How does an antibody grip a surface where charged and greasy side chains sit side by side? This site mixes arginines and an aspartate with leucine, valine, isoleucine and phenylalanine, spread over loops and strands. A binder has to cover the hydrophobic groups without leaving the polar ones short of partners.

The target is the Kunitz-type serine protease inhibitor LmKTT-1c-like from Galleria mellonella, or possibly one domain of it: MYKLIVLMAFLFLHATACDDDDEDDDEPDICNLRLDVGSGSESITRYGFIGSRGCIPFTYKGNGGNANNFSTRSACHRFCIY

The starting binder is an antibody Fv: VH: QVQLQESGPGLVKPSETLSLTCTVSGGSISTRWYWVGWIRQPPGKGLEWIGSIDTSGSTSYNPSLKSRVTISVDTSKNQFSLKMNSMTAADTAVYYCAREPPLVIDESGHVTPHLFAYWGQGTLVTVSS VL: QSALTQPPSVSGAPGQRVAISCTGSSANIGAHNDVHWYQQLPRTAPKLLIYGNSERPSGVPDRFSGSQSGTSASLVITGLQPEDEADYFCQSYDDSLKALVFGTGTKVTVL

Modelled complex:
């Protein structure tokens, strides 16, 4: 969630920006969030980033969790690796 | 019960290439995805991670060693291999292979990665003229 | 310099409590990277003792406990027993080094 918002802002400002926003400590790096299986009874395959491992599959329970949770490996790759 | 066994030469000459094999056996054959790491321990000293590989062939390496290390897998034999080029006396160590479980979930619902739950007995590799 | 520093040795009498610190940094323990602990009995391979900062694998006695705060972690052994005499290593991932890192190791001696 948060990285998608940051990505959208980055895309809007990329061509014009000096907004290398290294001082914004309030936005977590989505790719450094711990993978969270959430709660519930579902068994949904999602992808999240782990340092030294890249984007790996995990079983998401359907509710809650965090933004280090992508529906496809490709989405995780684009967000956390490229 | 999952078992790991390192095999290879115990003595390597300086500048030569170390080649070790880890054979994974026992436990549930249905487990198809896991990581194996290589860790070394110089005699009387601490542990150093060399690198890891999963059963699909995806690797990660300690950047301090990456230029001379290759880790590979042969899934038909359940074998994981370590090659380390340009060996020196500083590379004398016990070499372990160890297996990471696929995913471990803590009490808070977070994935806990990078734990080595199963270890081989280790094999001493001495680099000597 | 090691990324995770431990005291070289600690000692205690049977029944006593000992604590082993694992001092890291904002690049490893302080970056939300979990700490795992291993026990290495003399002339044996390491054995997973604590994972995910504080979780005990099946078969590990509850006199072993782990915790994490800030950039450091701690392993506590209560009711110290002779068979606890071993080397203990913490382990984490370091974001700056991009590597799994082990602590410097602590020898526990039972007096």
């Amino acid at each position: 969630m948060y990285k998608l918002i940051v990505l959208m802002a980055f895309l809007f400002l990329h061509a014009t920006a000096c907004d290398d926003d290294d001082e914004d400590d309030d936005e977590p790096d989505i790719c450094n969030l711990r993978l969270d299986v959430g709660s519930g009874s579902e068994s949904i395959t999602r992808y999240g980033f782990i340092g030294s491992r890249g984007c790996i599959p995990f079983t998401y329970k359907g509710n809650g969790g965090n933004a280090n949770n992508f529906s496809t490996r490709s989405a995780c790759h684009r967000f956390c690796i490229y | 019960q999952v078992q790991l066994q390192e095999s290879g030469p115990g003595l390597v000459k300086p500048s030569e290439t170390l080649s070790l094999t880890c054979t994974v056996s026992g436990g549930s054959i249905s487990t198809r995805w896991y990581w194996v790491g290589w860790i070394r321990q110089p005699p009387g000293k601490g542990l150093e991670w060399i690198g890891s590989i999963d059963t699909s062939g995806s690797t990660s390496y300690n950047p301090s060693l990456k230029s001379r290390v290759t880790i590979s897998v042969d899934t038909s034999k359940n074998q994981f291999s370590l090659k380390m080029n340009s060996m020196t006396a500083a590379d004398t160590a016990v070499y372990y292979c160890a297996r990471e479980p696929p995913l471990v979930i803590d009490e808070s619902g977070h994935v806990t990665p990078h734990l080595f739950a199963y270890w081989g007995q280790g094999t001493l590799v001495t680099v000597s003229s | 310099q090691s990324a995770l520093t431990q005291p070289p040795s600690v000692s205690g009498a049977p029944g006593q409590r000992v604590a082993i610190s694992c001092t890291g940094s904002s690049a490893n323990i302080g970056a939300h990277n979990d700490v795992h602990w291993y026990q290495q009995l003399p002339r044996t391979a390491p054995k997973l003792l604590i994972y995910g900062n504080s979780e005990r694998p099946s078969g590990v006695p509850d006199r072993f406990s782990g915790s994490q705060s800030g950039t450091s972690a701690s392993l506590v052994i209560t009711g110290l027993q002779p068979e606890d005499e071993a080397d203990y290593f913490c382990q984490s991932y370091d974001d700056s080094l991009k590597a799994l890192v082990f602590g410097t190791g602590t020898k526990v001696t039972v007096l």

Numbering runs sequentially along each chain, without an antibody numbering scheme. All structures and outcomes here are model predictions, untested at the bench.

At the outset, CDR-H3 lies along the target's loop residues Arg34 to Val37 and reaches its strand residues Ile50, Arg53 and Phe58, while the light chain meets target Arg34, Gly51 and Ser52. Each round is compared with the baseline, the best design up to that point.

The binder bearing heavy-chain p.His110Tyr is predicted to outperform the baseline. In CDR-H3, histidine lies against target Arg34 and Asp36 and hydrogen-bonds to the aspartate. Tyrosine keeps both neighbors but gives up the bond. Its larger ring may offer a better surface for the long arginine side chain, enough to outweigh that loss. Tyr110 is carried forward.

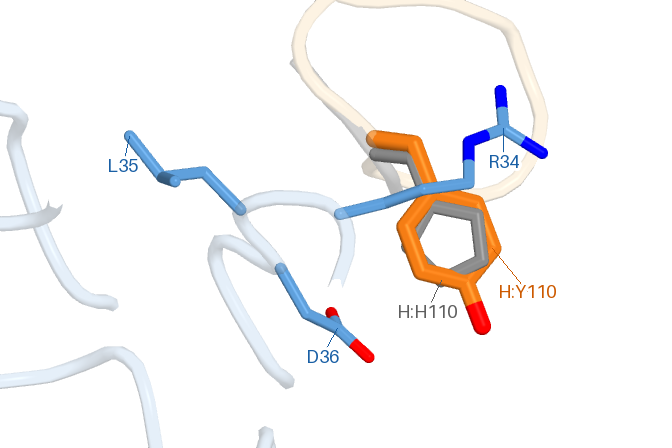
Heavy-chain p.His110Tyr beside target Arg34, Leu35 and Asp36, with the old side chain gray, the new one orange and target residues blue. These views use one predicted model apiece and draw its polar contacts as dashes; the text counts only contacts that most of the models share.

Introduced together, heavy-chain p.Trp33Arg and light-chain p.Asp34Leu + p.Leu100Ile give a predicted affinity that is severely compromised. Heavy-chain Trp33 rests on target Ile56 and Pro57, light-chain Asp34 forms a salt bridge with target Arg34, and light-chain Leu100 grazes target Ser52. None of the replacements holds a steady contact. The pose shifts, and heavy-chain Ser60 and His114 lose contacts too. Arginine seems a poor match for a hydrophobic patch, as does leucine for a charge, but the blame cannot be divided.

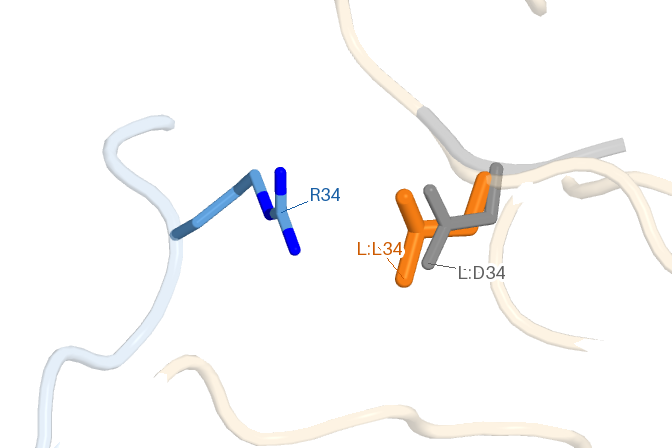
Light-chain p.Asp34Leu with target Arg34.

Once heavy-chain p.Ser60Asp is in place, the binder is expected to hold the target more loosely. This CDR-H2 serine touches target Ser52 and hydrogen-bonds to its backbone. Aspartate trades that for a salt bridge with target Arg53, and heavy-chain His114 loses its bond to the target's Gly51 backbone. Since Arg53 already pairs with heavy-chain Glu100, another acid may add too little to repay the disruption.

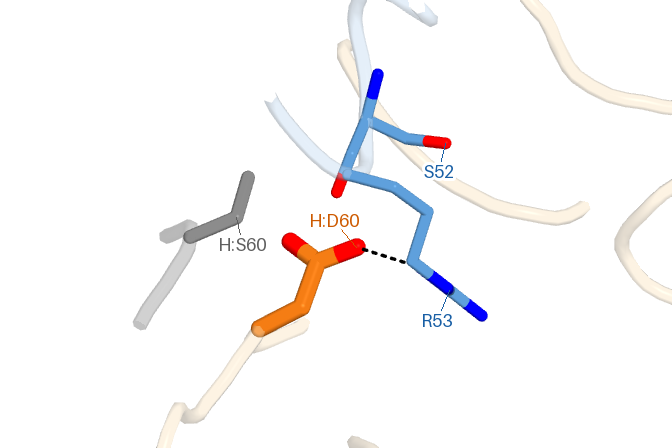
Heavy-chain p.Ser60Asp with target Ser52 and Arg53.

The binder bearing heavy-chain p.Pro102Leu + p.Glu107Ser + p.Pro113Val is predicted to outperform the baseline by a wide margin. Positions 102 and 107 have no steady target contact before or after, and Val113 covers target Ile50 as proline did. Next door, heavy-chain His114 gives up the target's Gly51 backbone, settles against Ser52 and gains a hydrogen bond to Arg53, while heavy-chain Ser60 lets go of Ser52. Replacing the prolines may let CDR-H3 seat itself better, though no one substitution can claim the gain. All three are kept.

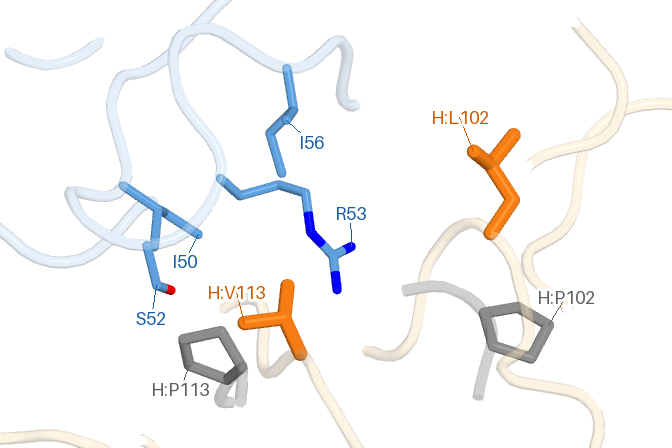
Heavy-chain p.Pro113Val and p.Pro102Leu with target Ile50, Ser52, Arg53 and Ile56.

With heavy-chain p.Trp33Tyr + p.Ile105Gly, predicted affinity is conserved. Tyrosine takes over the tryptophan's contact with target Pro57, but glycine only brushes target Val37, where isoleucine sat snugly. Heavy-chain Leu103 gains contact with target Ile56 and a backbone hydrogen bond to Thr59, which heavy-chain Val104 now also touches. Meanwhile target Arg34 loses its salt bridges to heavy-chain Asp106 and light-chain Asp34. Gains and losses appear to cancel, and the baseline stands.

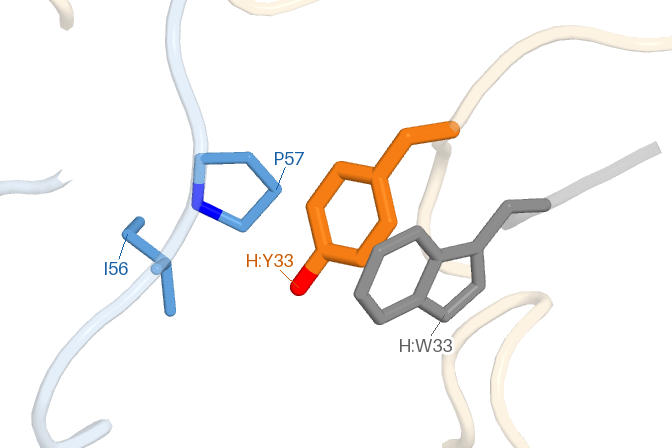
Heavy-chain p.Trp33Tyr with target Ile56 and Pro57.

Once heavy-chain p.Gly109Trp + p.Val111Tyr and light-chain p.Tyr93Asn are made, modelled binding is far weaker. In the baseline, heavy-chain Gly109 and Val111 pair backbone to backbone with target Val37 and Leu35, respectively. The valine also nestles against target Leu35 and Phe58, and light-chain Tyr93 touches target Ser52. The variant yields no reliable binding geometry, so its contacts cannot be read. Bulky rings could plausibly crowd such a close approach of backbones.

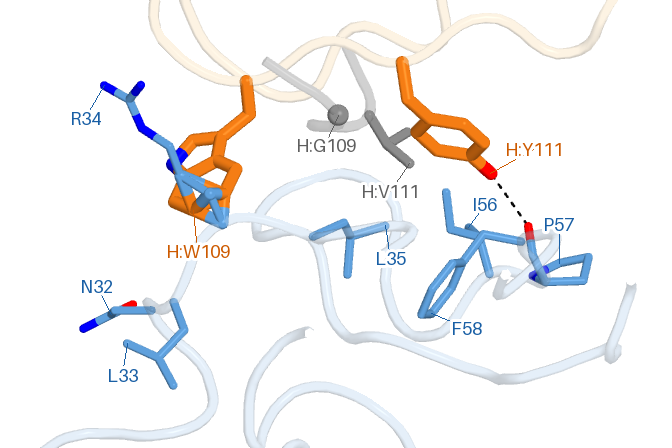
Heavy-chain p.Val111Tyr and p.Gly109Trp near target Arg34, Leu35 and Phe58.

The binder bearing heavy-chain p.Gly109Ala + p.His114Tyr is predicted to fall far short of the baseline. Again, its placement on the target is too uncertain to interpret. Alanine adds a methyl group where the binder meets the target's Val37 backbone, and tyrosine replaces a compact ring that both touches and hydrogen-bonds to target Ser52 and Arg53. Either could be responsible.

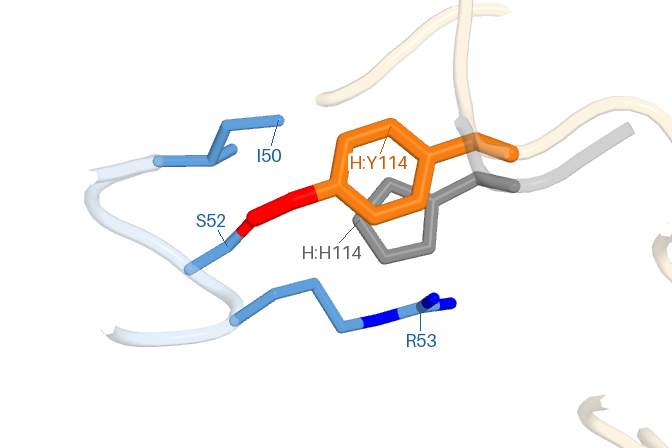
Heavy-chain p.His114Tyr with target Ile50, Ser52 and Arg53.

Introduced into the binder, heavy-chain p.Ile105Leu and light-chain p.Tyr93Leu sharply reduce predicted affinity. Both leucines keep their predecessors' partners, target Val37 and Ser52 respectively, and the only visible loss is heavy-chain His114's snug fit against Ser52. The contacts do not explain so large a drop.

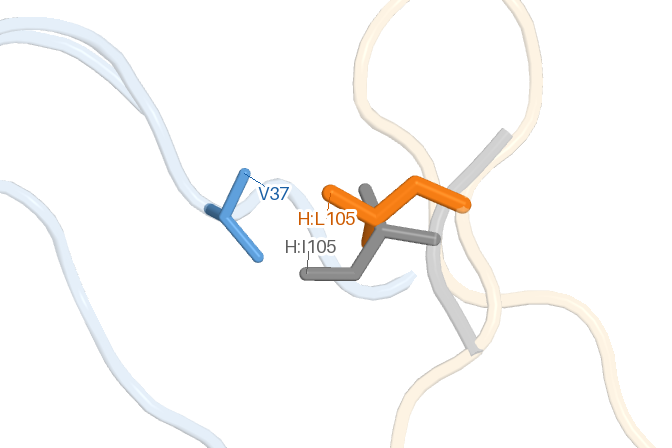
Heavy-chain p.Ile105Leu with target Val37.

With heavy-chain p.Ile105Thr + p.Asp106Glu + p.Tyr110His, the binder is expected to grip much more loosely. Threonine still meets target Val37, glutamate preserves the salt bridge to target Arg34, and histidine, like tyrosine, lies on target Arg34 and Asp36. Undoing the earlier tyrosine substitution probably contributes, but these unchanged partners leave the size of the loss unexplained.

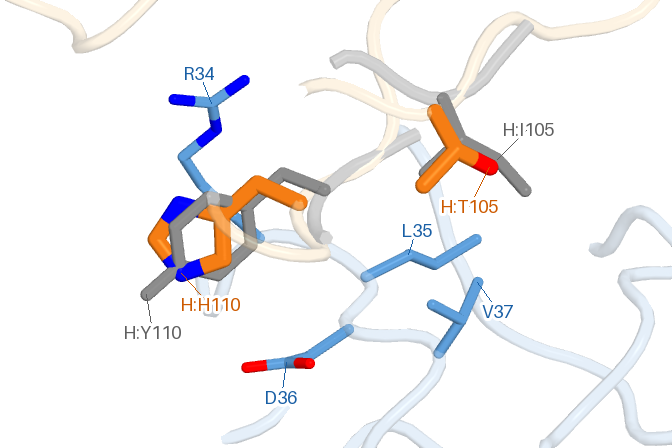
Heavy-chain p.Tyr110His and p.Ile105Thr along target Arg34 to Val37.

The binder bearing heavy-chain p.Trp33Tyr alone is predicted to perform like the baseline. Here the smaller CDR-H1 ring has no steady hold on target Pro57, so that contact seems to be worth little. This also suggests that heavy-chain p.Ile105Gly, its earlier companion, is roughly neutral. Tryptophan stays.

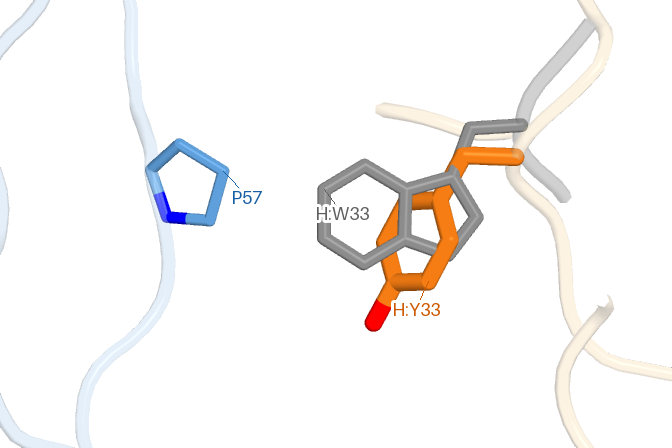
Heavy-chain p.Trp33Tyr with target Pro57.

Introduced together, heavy-chain p.Val111Ile and light-chain p.Asp34Phe compromise the predicted affinity. Isoleucine retains the valine's backbone bond and its contacts with target Leu35 and Phe58, and also reaches Val37. Phenylalanine leans on target Arg34 in place of the salt bridge. Light-chain His32 gains a backbone hydrogen bond to that arginine, but heavy-chain Asp106 loses its bridge, and heavy-chain His114 loses its fit against target Ser52 and its bond to Arg53. The added hydrophobic contact apparently fails to offset these losses.

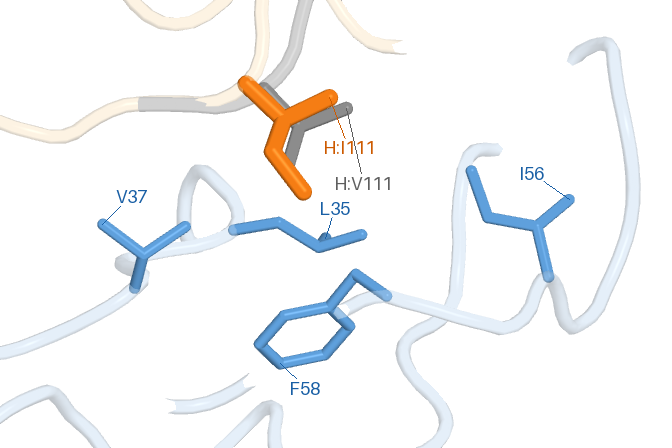
Heavy-chain p.Val111Ile with target Leu35, Val37, Ile56 and Phe58.

Once heavy-chain p.Ser58Arg is made, the binder is expected to bind far more weakly. Neither residue at this CDR-H2 position steadily touches the target, so contacts offer no explanation. An added positive charge facing an arginine-bearing site, or a disturbed loop, is only a guess.

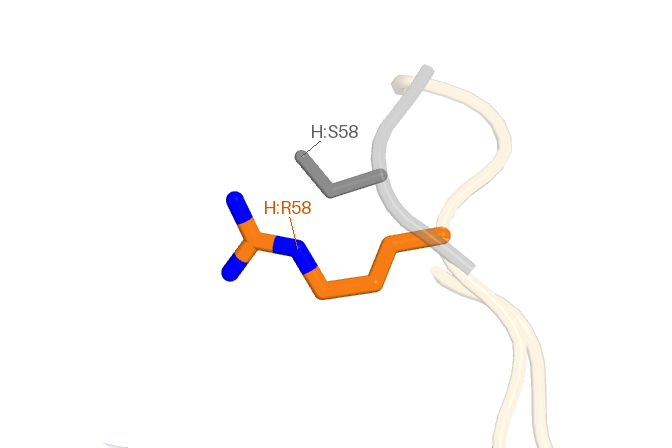
Heavy-chain p.Ser58Arg, with no target residue near enough to draw.

The binder bearing heavy-chain p.Leu103Gln + p.Ile105Asn is predicted to outperform the baseline. Glutamine keeps the leucine's contact with target Phe58, extends to Thr59 and hydrogen-bonds to its backbone. Asparagine sits on target Val37 as isoleucine did, and heavy-chain Trp33 regains target Ile56. Glutamine may suit this strand because its methylene groups can lie against a ring while its amide finds a backbone partner, although neither substitution is tried alone. Both join the baseline.

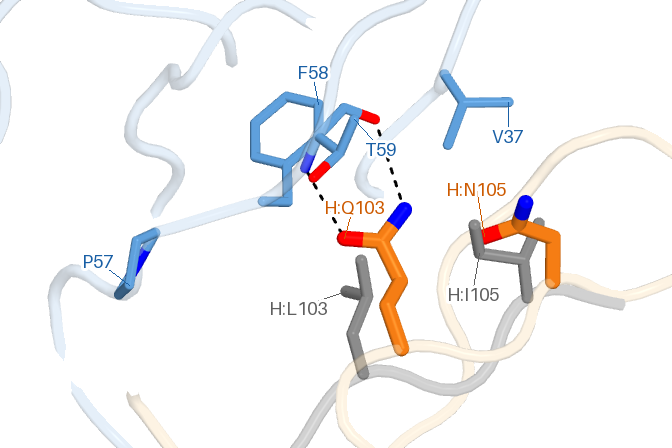
Heavy-chain p.Leu103Gln and p.Ile105Asn with target Val37, Pro57, Phe58 and Thr59.

Introduced into the binder, heavy-chain p.Val111Thr lowers the predicted affinity. Threonine has nearly the shape of valine, with a hydroxyl replacing a methyl. The backbone hydrogen bond to target Leu35 survives, but the side-chain contacts with Leu35 and Phe58 disappear. This spot seems to need a nonpolar group as well as backbone pairing.

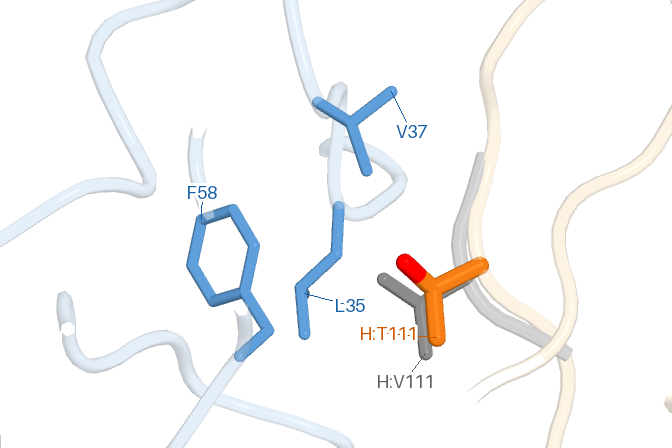
Heavy-chain p.Val111Thr with target Leu35, Val37 and Phe58, the old binder overlaid on the new pose.

Once heavy-chain p.Gly109Ile is made, modelled binding becomes much looser. The backbone bond to target Val37 persists, yet elsewhere in CDR-H3, Gln103 leaves target Phe58, Asn105 leaves target Val37, and Asp106 loses its salt bridge to target Arg34. Glycine may permit a turn or a close approach that a side chain obstructs, which would also fit the earlier tryptophan and alanine variants.

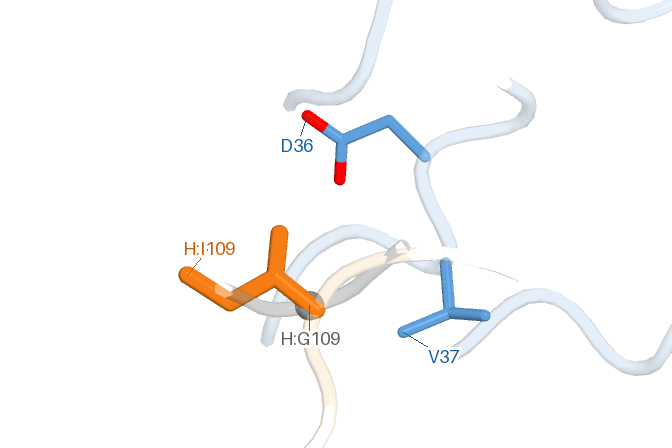
Heavy-chain p.Gly109Ile with target Asp36 and Val37.

The binder bearing heavy-chain p.Trp33Tyr, now on the updated baseline, is predicted to perform about as before. Tyrosine covers target Ile56 and Pro57 just as tryptophan does, though heavy-chain His114 fits less closely against target Ser52. Either ring appears adequate, and the baseline is unchanged.

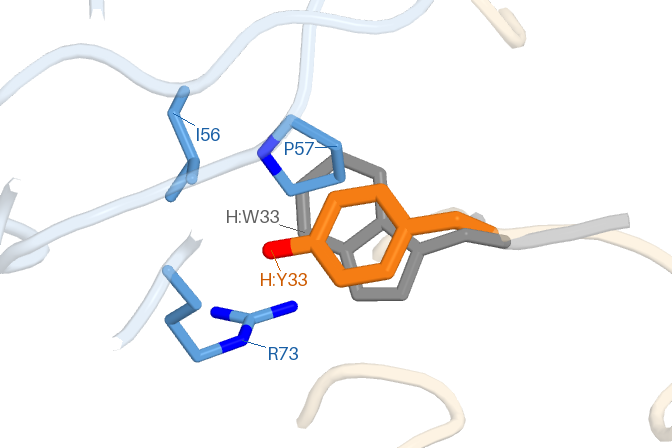
Heavy-chain p.Trp33Tyr with target Ile56, Pro57 and Arg73.

With heavy-chain p.Trp33Met and light-chain p.Asp34Gln, predicted affinity is conserved. Methionine keeps target Pro57 but leaves Ile56, and glutamine only skims target Arg34, without a salt bridge. Heavy-chain Trp35 picks up target Ile56, while heavy-chain Arg32 hydrogen-bonds to target Thr59 and the Pro57 backbone. These new contacts may compensate, but the pair is not carried forward.

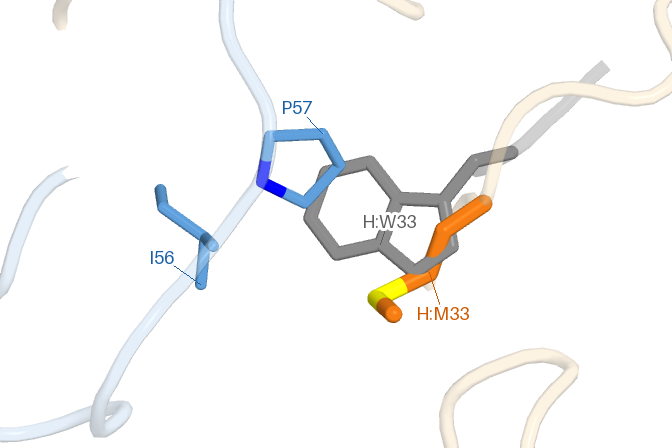
Heavy-chain p.Trp33Met with target Ile56 and Pro57.

The best design overall carries heavy-chain p.Pro102Leu + p.Leu103Gln + p.Ile105Asn + p.Glu107Ser + p.His110Tyr + p.Pro113Val, all in CDR-H3. Its interface is modelled with confidence, and it is predicted to bind far better than the starting antibody.

Its sequence is: VH: QVQLQESGPGLVKPSETLSLTCTVSGGSISTRWYWVGWIRQPPGKGLEWIGSIDTSGSTSYNPSLKSRVTISVDTSKNQFSLKMNSMTAADTAVYYCAREPLQVNDSSGYVTVHLFAYWGQGTLVTVSS VL: QSALTQPPSVSGAPGQRVAISCTGSSANIGAHNDVHWYQQLPRTAPKLLIYGNSERPSGVPDRFSGSQSGTSASLVITGLQPEDEADYFCQSYDDSLKALVFGTGTKVTVL

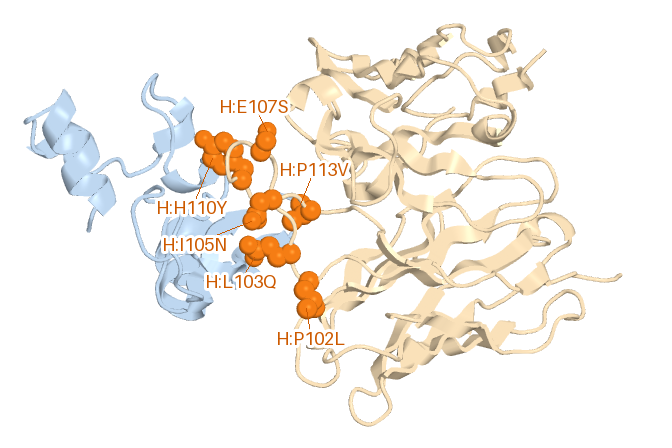
The whole final complex, with the target pale blue, the binder pale orange and side chains that differ from the start as orange spheres.

For this target, the predictions favor a CDR-H3 that pairs closely with the backbone of target Leu35 and Val37. On the heavy chain, that means glycine at 109, tyrosine at 110 against target Arg34 and Asp36, and a compact nonpolar valine at 111 against target Leu35 and Phe58. They also favor, as groups, heavy-chain Leu102, Ser107 and Val113, the last covering target Ile50, and heavy-chain Gln103 with Asn105, the glutamine reaching the target's Thr59 backbone.

Around that core, the best model holds target Arg53 with heavy-chain Trp35, Glu100 and His114, and target Ser52 with that histidine and light-chain Tyr93. Heavy-chain Asp106 and light-chain Asp34 meet target Arg34, although their salt bridges can be lost without a predicted penalty when other contacts appear. Heavy-chain position 33 accepts tryptophan or tyrosine, and methionine in the one combination tried.

The predictions argue most directly against heavy-chain isoleucine at 109, threonine at 111, aspartate at 60 and arginine at 58. With less certainty, because other substitutions came along, they also discourage any other side chain at heavy-chain 109, hydrophobic residues at light-chain 34, arginine at heavy-chain 33, and replacing heavy-chain His114 or light-chain Tyr93.